# Mutating a minibinder against a Hymenobacter SmpA/OmlA domain protein

The target was a lipoprotein SmpA/OmlA domain-containing protein from Hymenobacter.

Target sequence: MVTVNGKSKEPLTVQQLESQLGRPDSISKTTFECAGELETINGPSSRAWYYGQTMYEVNENREILSSFEVTSGKFQGKVGKLTLNRNTTLADVRRFYPVSAKPAKVLYEGRSVEMMSVPLYDKGKRMDDSLDLLFRNGRLQEVIFGSPC

Starting binder: MPKRFRPRLVYARVRPEEAEETARELRALVRRRFGGPVRPEDIAVEIETVDGLADVRVFFFEPVDEER

All structures and binding changes here were computational predictions, not lab measurements.

## V10→I

V10→I left predicted affinity about unaltered, so the starting binder remained the baseline. In the binder's first strand, valine had rested against target F32, whereas isoleucine only grazed target C149. The extra carbon brought no evident benefit.

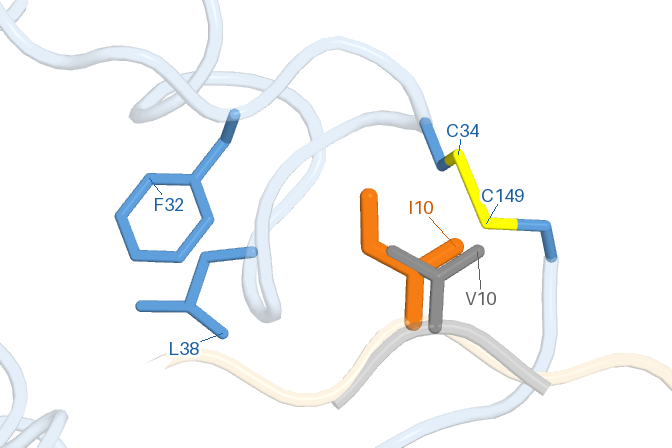
V10→I near target F32 and C149, with the old side chain gray, the new one orange and target residues blue. These views use one predicted model apiece and draw its polar contacts as dashes; only those that persist from model to model count as bonds in the text.

## E46→Q

E46→Q appeared to improve modelled binding and became the baseline. This second-strand glutamate had leaned on target A104; glutamine instead hydrogen-bonded to the backbone of target K102. An amide can donate a hydrogen bond where a carboxylate cannot, which may explain the gain.

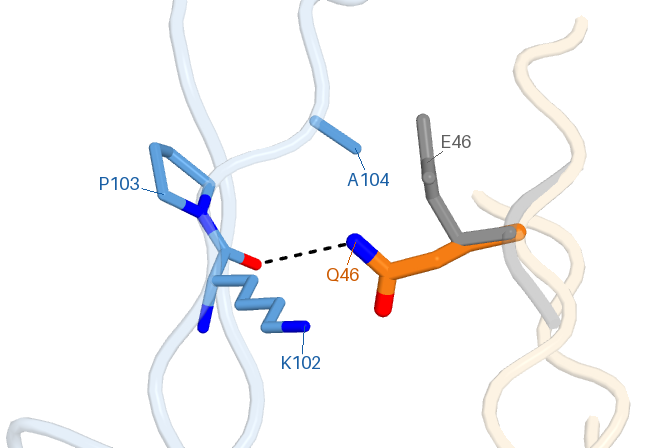
E46→Q beside target K102, P103 and A104.

## F61→Y + D65→E

Given F61→Y + D65→E, the model expected diminished binding, and the pair was dropped. In the third strand, F61 had nestled among target V106, Y108, V113 and L134, but tyrosine made only glancing contacts. E65 gained a backbone hydrogen bond with target K29. The hydroxyl may have suited that greasy patch poorly.

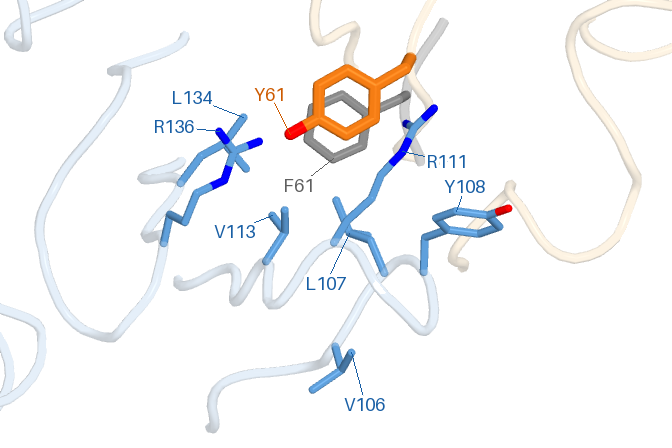
F61→Y among target V106, Y108, V113 and L134.

## R4→M + L29→Y

Predicted affinity for R4→M + L29→Y was compromised. First-strand R4 had lain against target Y50 and hydrogen-bonded to target S26, G52 and Q53, while L29, in the helix, hardly reached target E33. The mutant could not be placed reliably, leaving the cause unclear.

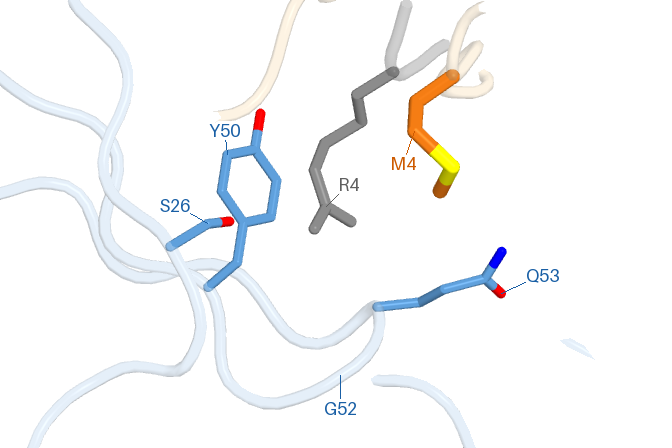
R4→M near target S26, Y50, G52 and Q53.

## R8→W + F59→E

R8→W + F59→E appeared to impair modelled binding severely. First-strand R8 had contacted target F32, and third-strand F59 had covered target A104, V106, M115 and M116. No dependable pose emerged. Burying a carboxylate on that nonpolar surface would be costly, though the tryptophan could also have contributed.

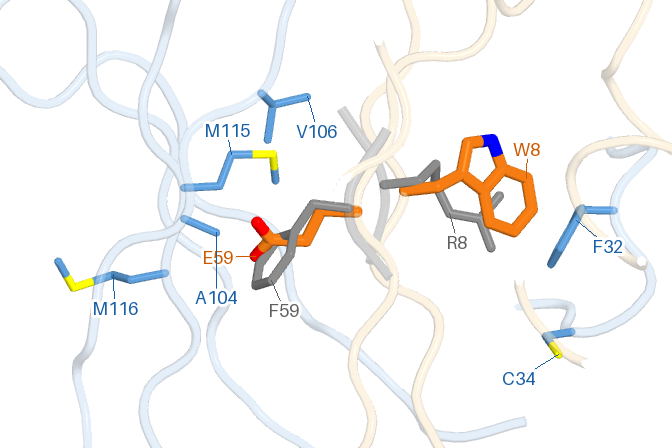
R8→W + F59→E laid onto the earlier pose, near target F32, V106 and M115.

## F34→Y + D65→E

With F34→Y + D65→E, the model expected essentially unaltered binding, and the baseline stayed. Helix position 34 lost its contact with target F32, while either acid at 65 merely brushed target S28 and K29. That tolerance of E65 pointed toward F61→Y as the earlier problem.

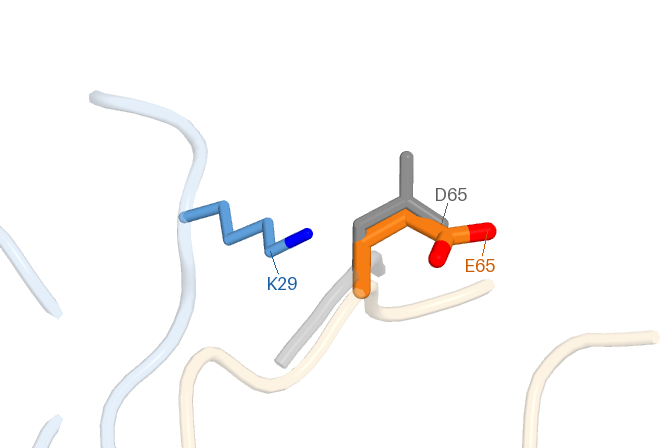
D65→E beside target K29.

## A44→W + R57→Y

Predicted affinity for A44→W + R57→Y fell sharply. Second-strand A44 had skimmed target A104, K105 and V106; third-strand R57 had lain against target S117, near the like-charged R126. The mutant's placement was uncertain. Tryptophan may have been too bulky, or the arginine may have mattered.

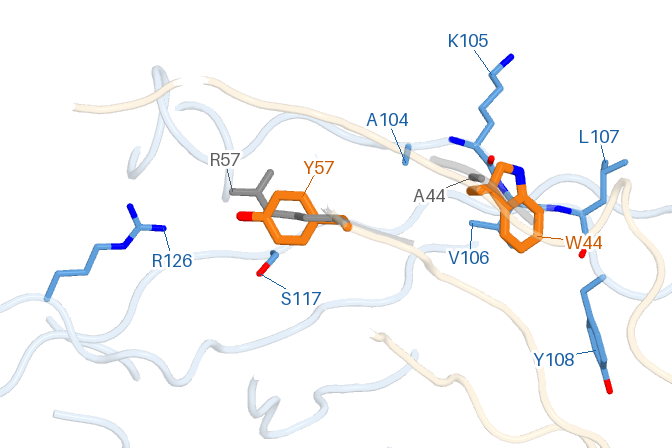
A44→W + R57→Y laid onto the earlier pose, near target A104, V106, S117 and R126.

## R8→L + E67→R

R8→L + E67→R appeared to weaken modelled binding, with no trustworthy pose. R8 had touched target F32. Third-strand E67 had paired backbones with target I27 and formed a salt bridge with target R47. Reversing its charge beside target R47 and K29 plausibly caused repulsion, but L8 could not be excluded.

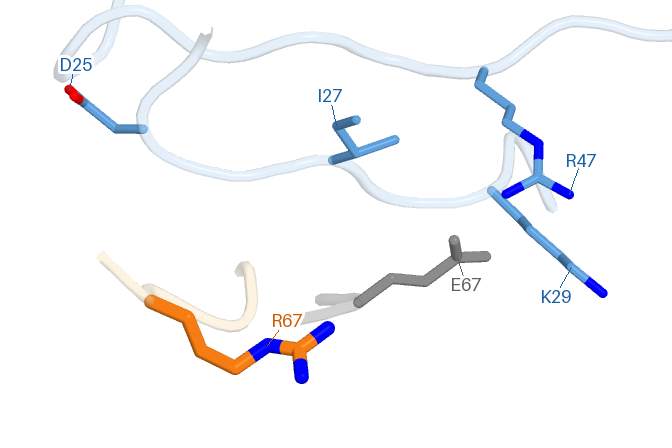
E67→R laid onto the earlier pose, near target I27, K29 and R47.

## E66→V + R68→N

Given E66→V + R68→N, the model expected improved binding, and both joined the baseline. Third-strand E66 had made little contact, whereas valine settled against target S26, I27, S28 and Y50. Neither terminal residue at 68 engaged the target consistently. The strand-favoring valine was the likelier contributor, and the gain came despite binder E67 losing its salt bridge.

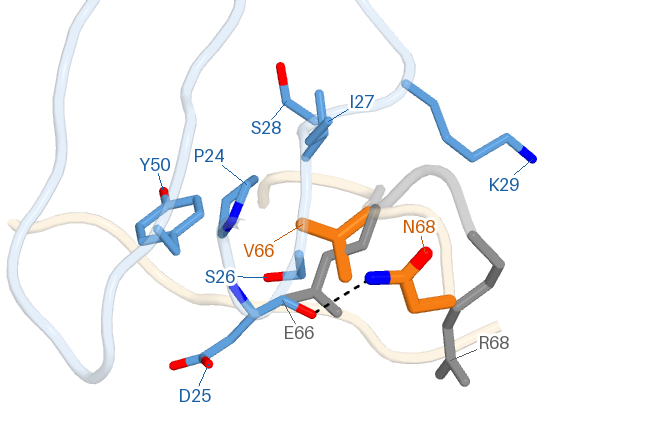
E66→V + R68→N near target S26, I27, S28 and Y50.

## L9→E + R33→M

Predicted affinity for L9→E + R33→M was reduced. First-strand L9 had rested against target D132, so glutamate put like charges together. In the helix, methionine lost the arginine's faint contacts with target E33 and C34. The binder shifted, possibly because of the acid-to-acid repulsion.

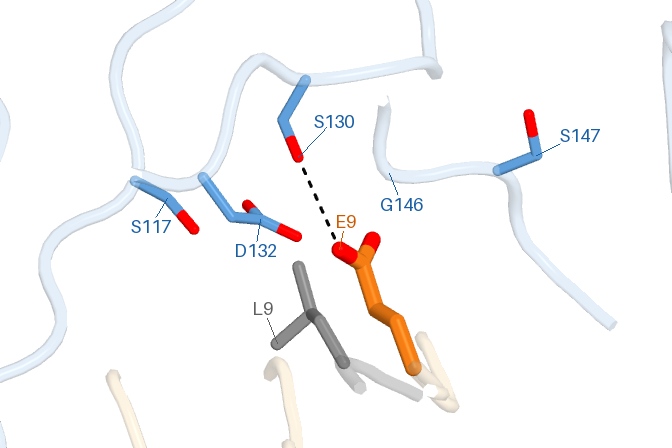
L9→E near target S130, D132 and G146.

## E41→K + Q46→R

E41→K + Q46→R appeared to impair modelled binding. Loop position 41 touched target L107 either way. R46 kept the bond to target K102's backbone and added contacts with target A104 and S117, but binder P7, L9 and F59 each lost some packing. Extra positive charge near a lysine-bearing stretch of the target may have been unwelcome.

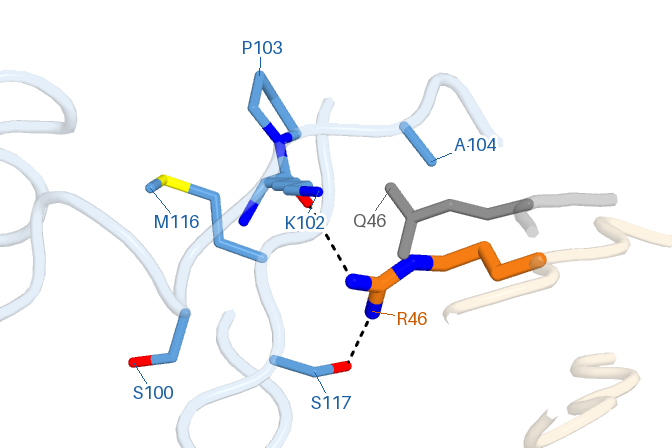
Q46→R near target K102, A104 and S117.

## Q46→E + F61→L

For Q46→E + F61→L, the model expected greatly diminished binding, in a different pose. Restoring glutamate traded the bond to target K102 for a salt bridge with target K105. Leucine touched target Y108 and R111 but lost the ring's contacts with target V106, V113 and L134. Both probably hurt, since E46 had already fared worse than glutamine.

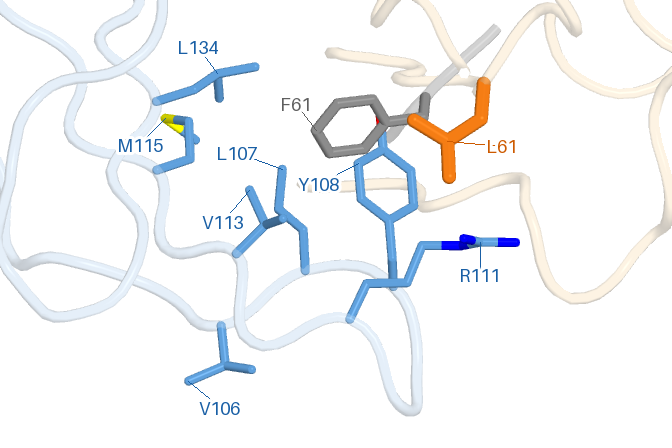
F61→L near target V106, Y108, R111 and V113.

## E48→I + F59→Y

Predicted affinity for E48→I + F59→Y was greatly improved, making this the baseline. Second-strand I48 lay against target K102, which glutamate had scarcely reached. Y59 preserved the ring's nonpolar contacts and hydrogen-bonded to target S117's backbone. Binder R57 also gained bonds to the backbone of target S100 and S117. Unlike at 61, the hydroxyl apparently found a partner, though neither mutation was tested alone.

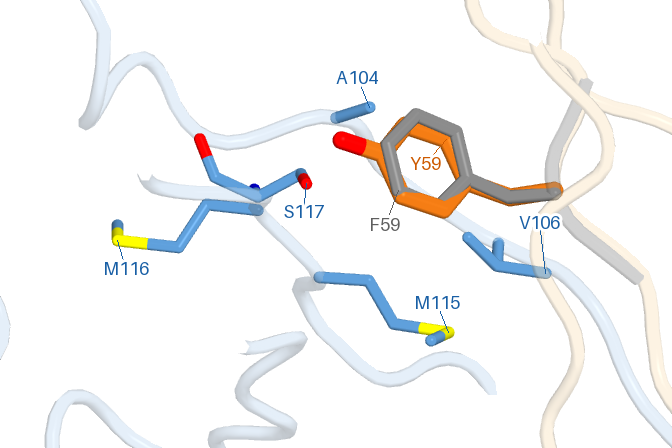
F59→Y among target A104, V106, M115, M116 and S117.

## R4→I + L29→R

R4→I + L29→R appeared to strengthen modelled binding, and both were carried forward. Isoleucine gave up the arginine's hydrogen bonds but stayed against target Y50, which binder R6 now also contacted. R29 just reached target C149, where leucine had no lasting contact. R4's polar bonds thus seemed dispensable, although the source of the gain was unresolved.

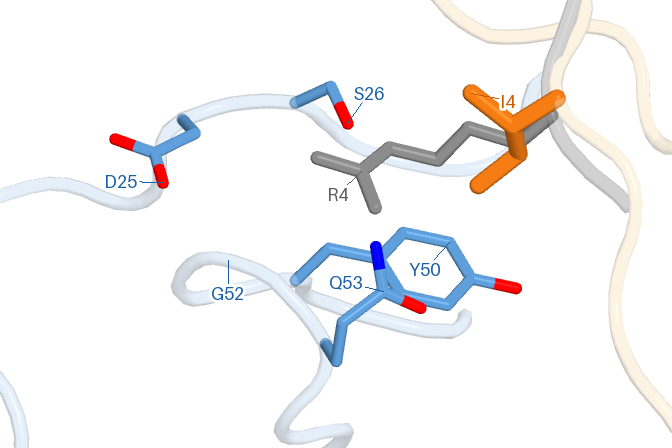
R4→I near target S26, Y50 and Q53.

## V66→P

Given V66→P, the model expected much weaker binding. Valine had fitted against target S26, I27 and Y50; proline only grazed target S28, and binder I4 and R6 lost Y50 too. Proline lacks a backbone NH and fits strands poorly, so it probably disrupted this edge of the interface.

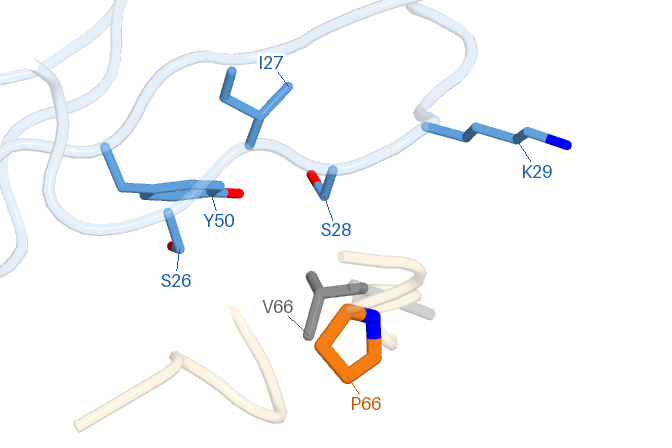
V66→P near target S26, I27, S28 and Y50.

## R6→H + R57→G

Predicted affinity for R6→H + R57→G was badly compromised. First-strand H6 kept contact with target Y50 and hydrogen-bonded to target S67 and E142, but lost the arginine's salt bridge to E142 and bonds to target Q53. Glycine erased R57's bonds to target S100 and S117, and binder Y59's bond to S117 vanished too. That made G57 the stronger suspect.

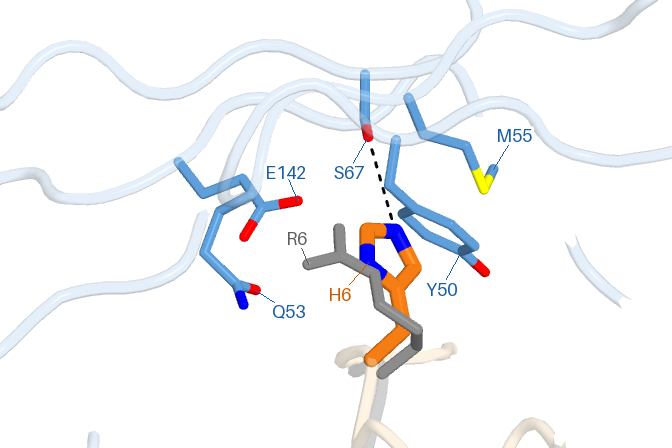
R6→H near target Y50, M55, S67 and E142.

## R6→W

R6→W appeared to have little effect on modelled binding and was not kept. Tryptophan exchanged the arginine's hydrogen bonds and salt bridge for a broad contact with target Y50, Q53, T54 and M55. Packing seemingly compensated, further implicating G57 in the previous mutant.

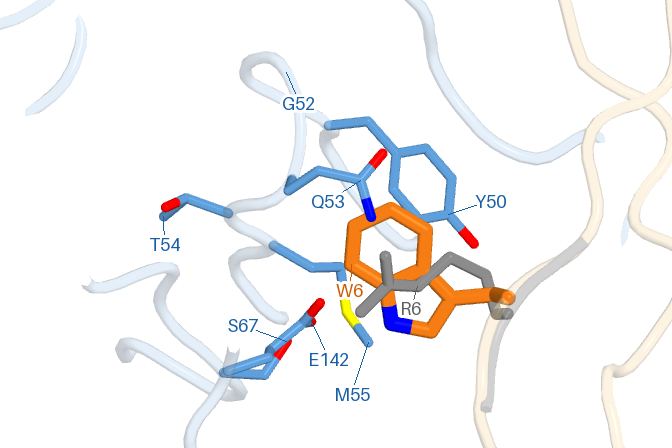
R6→W against target Y50, Q53, T54 and M55.

## The best design and what the target wants

The best design carried R4→I + L29→R + E46→Q + E48→I + F59→Y + E66→V + R68→N. It was predicted to bind far better than the starting binder, with a confidently modelled interface.

Final binder: MPKIFRPRLVYARVRPEEAEETARELRARVRRRFGGPVRPEDIAVQIITVDGLADVRVYFFEPVDVEN

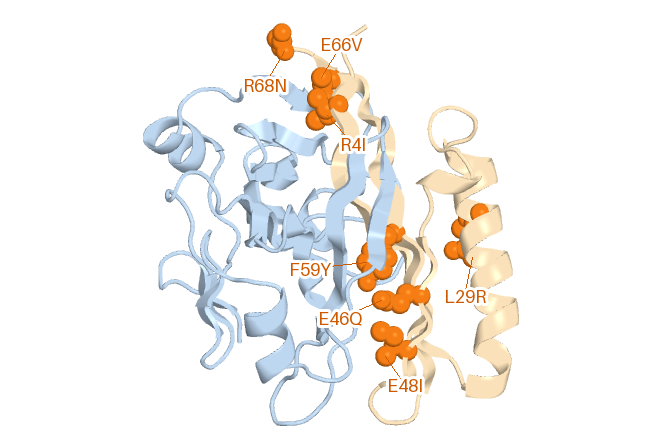
The final complex, with the target pale blue, the binder pale orange and side chains differing from the start as orange spheres.

The predictions favored aromatic binder residues over the target's nonpolar patch around V106 and M115: tyrosine at 59, where its hydroxyl reached target S117's backbone, and phenylalanine at 61. Nearby, they favored glutamine at 46 and arginine at 57 to bond with the target backbone, and isoleucine at 48 against target K102.

Around target Y50, they favored branched hydrophobics at binder positions 4 and 66, while position 6 accepted arginine or tryptophan. Binder D65 and E67 paired backbones with target K29 and I27, so that strand looked worth preserving.

The clearest things to avoid were proline at 66 and a return to glutamate at 46. With less certainty, because they came in pairs, the predictions also disfavored acids at 9 or 59, arginine at 46 or 67, tryptophan at 44, and replacing R8, R57 or F61.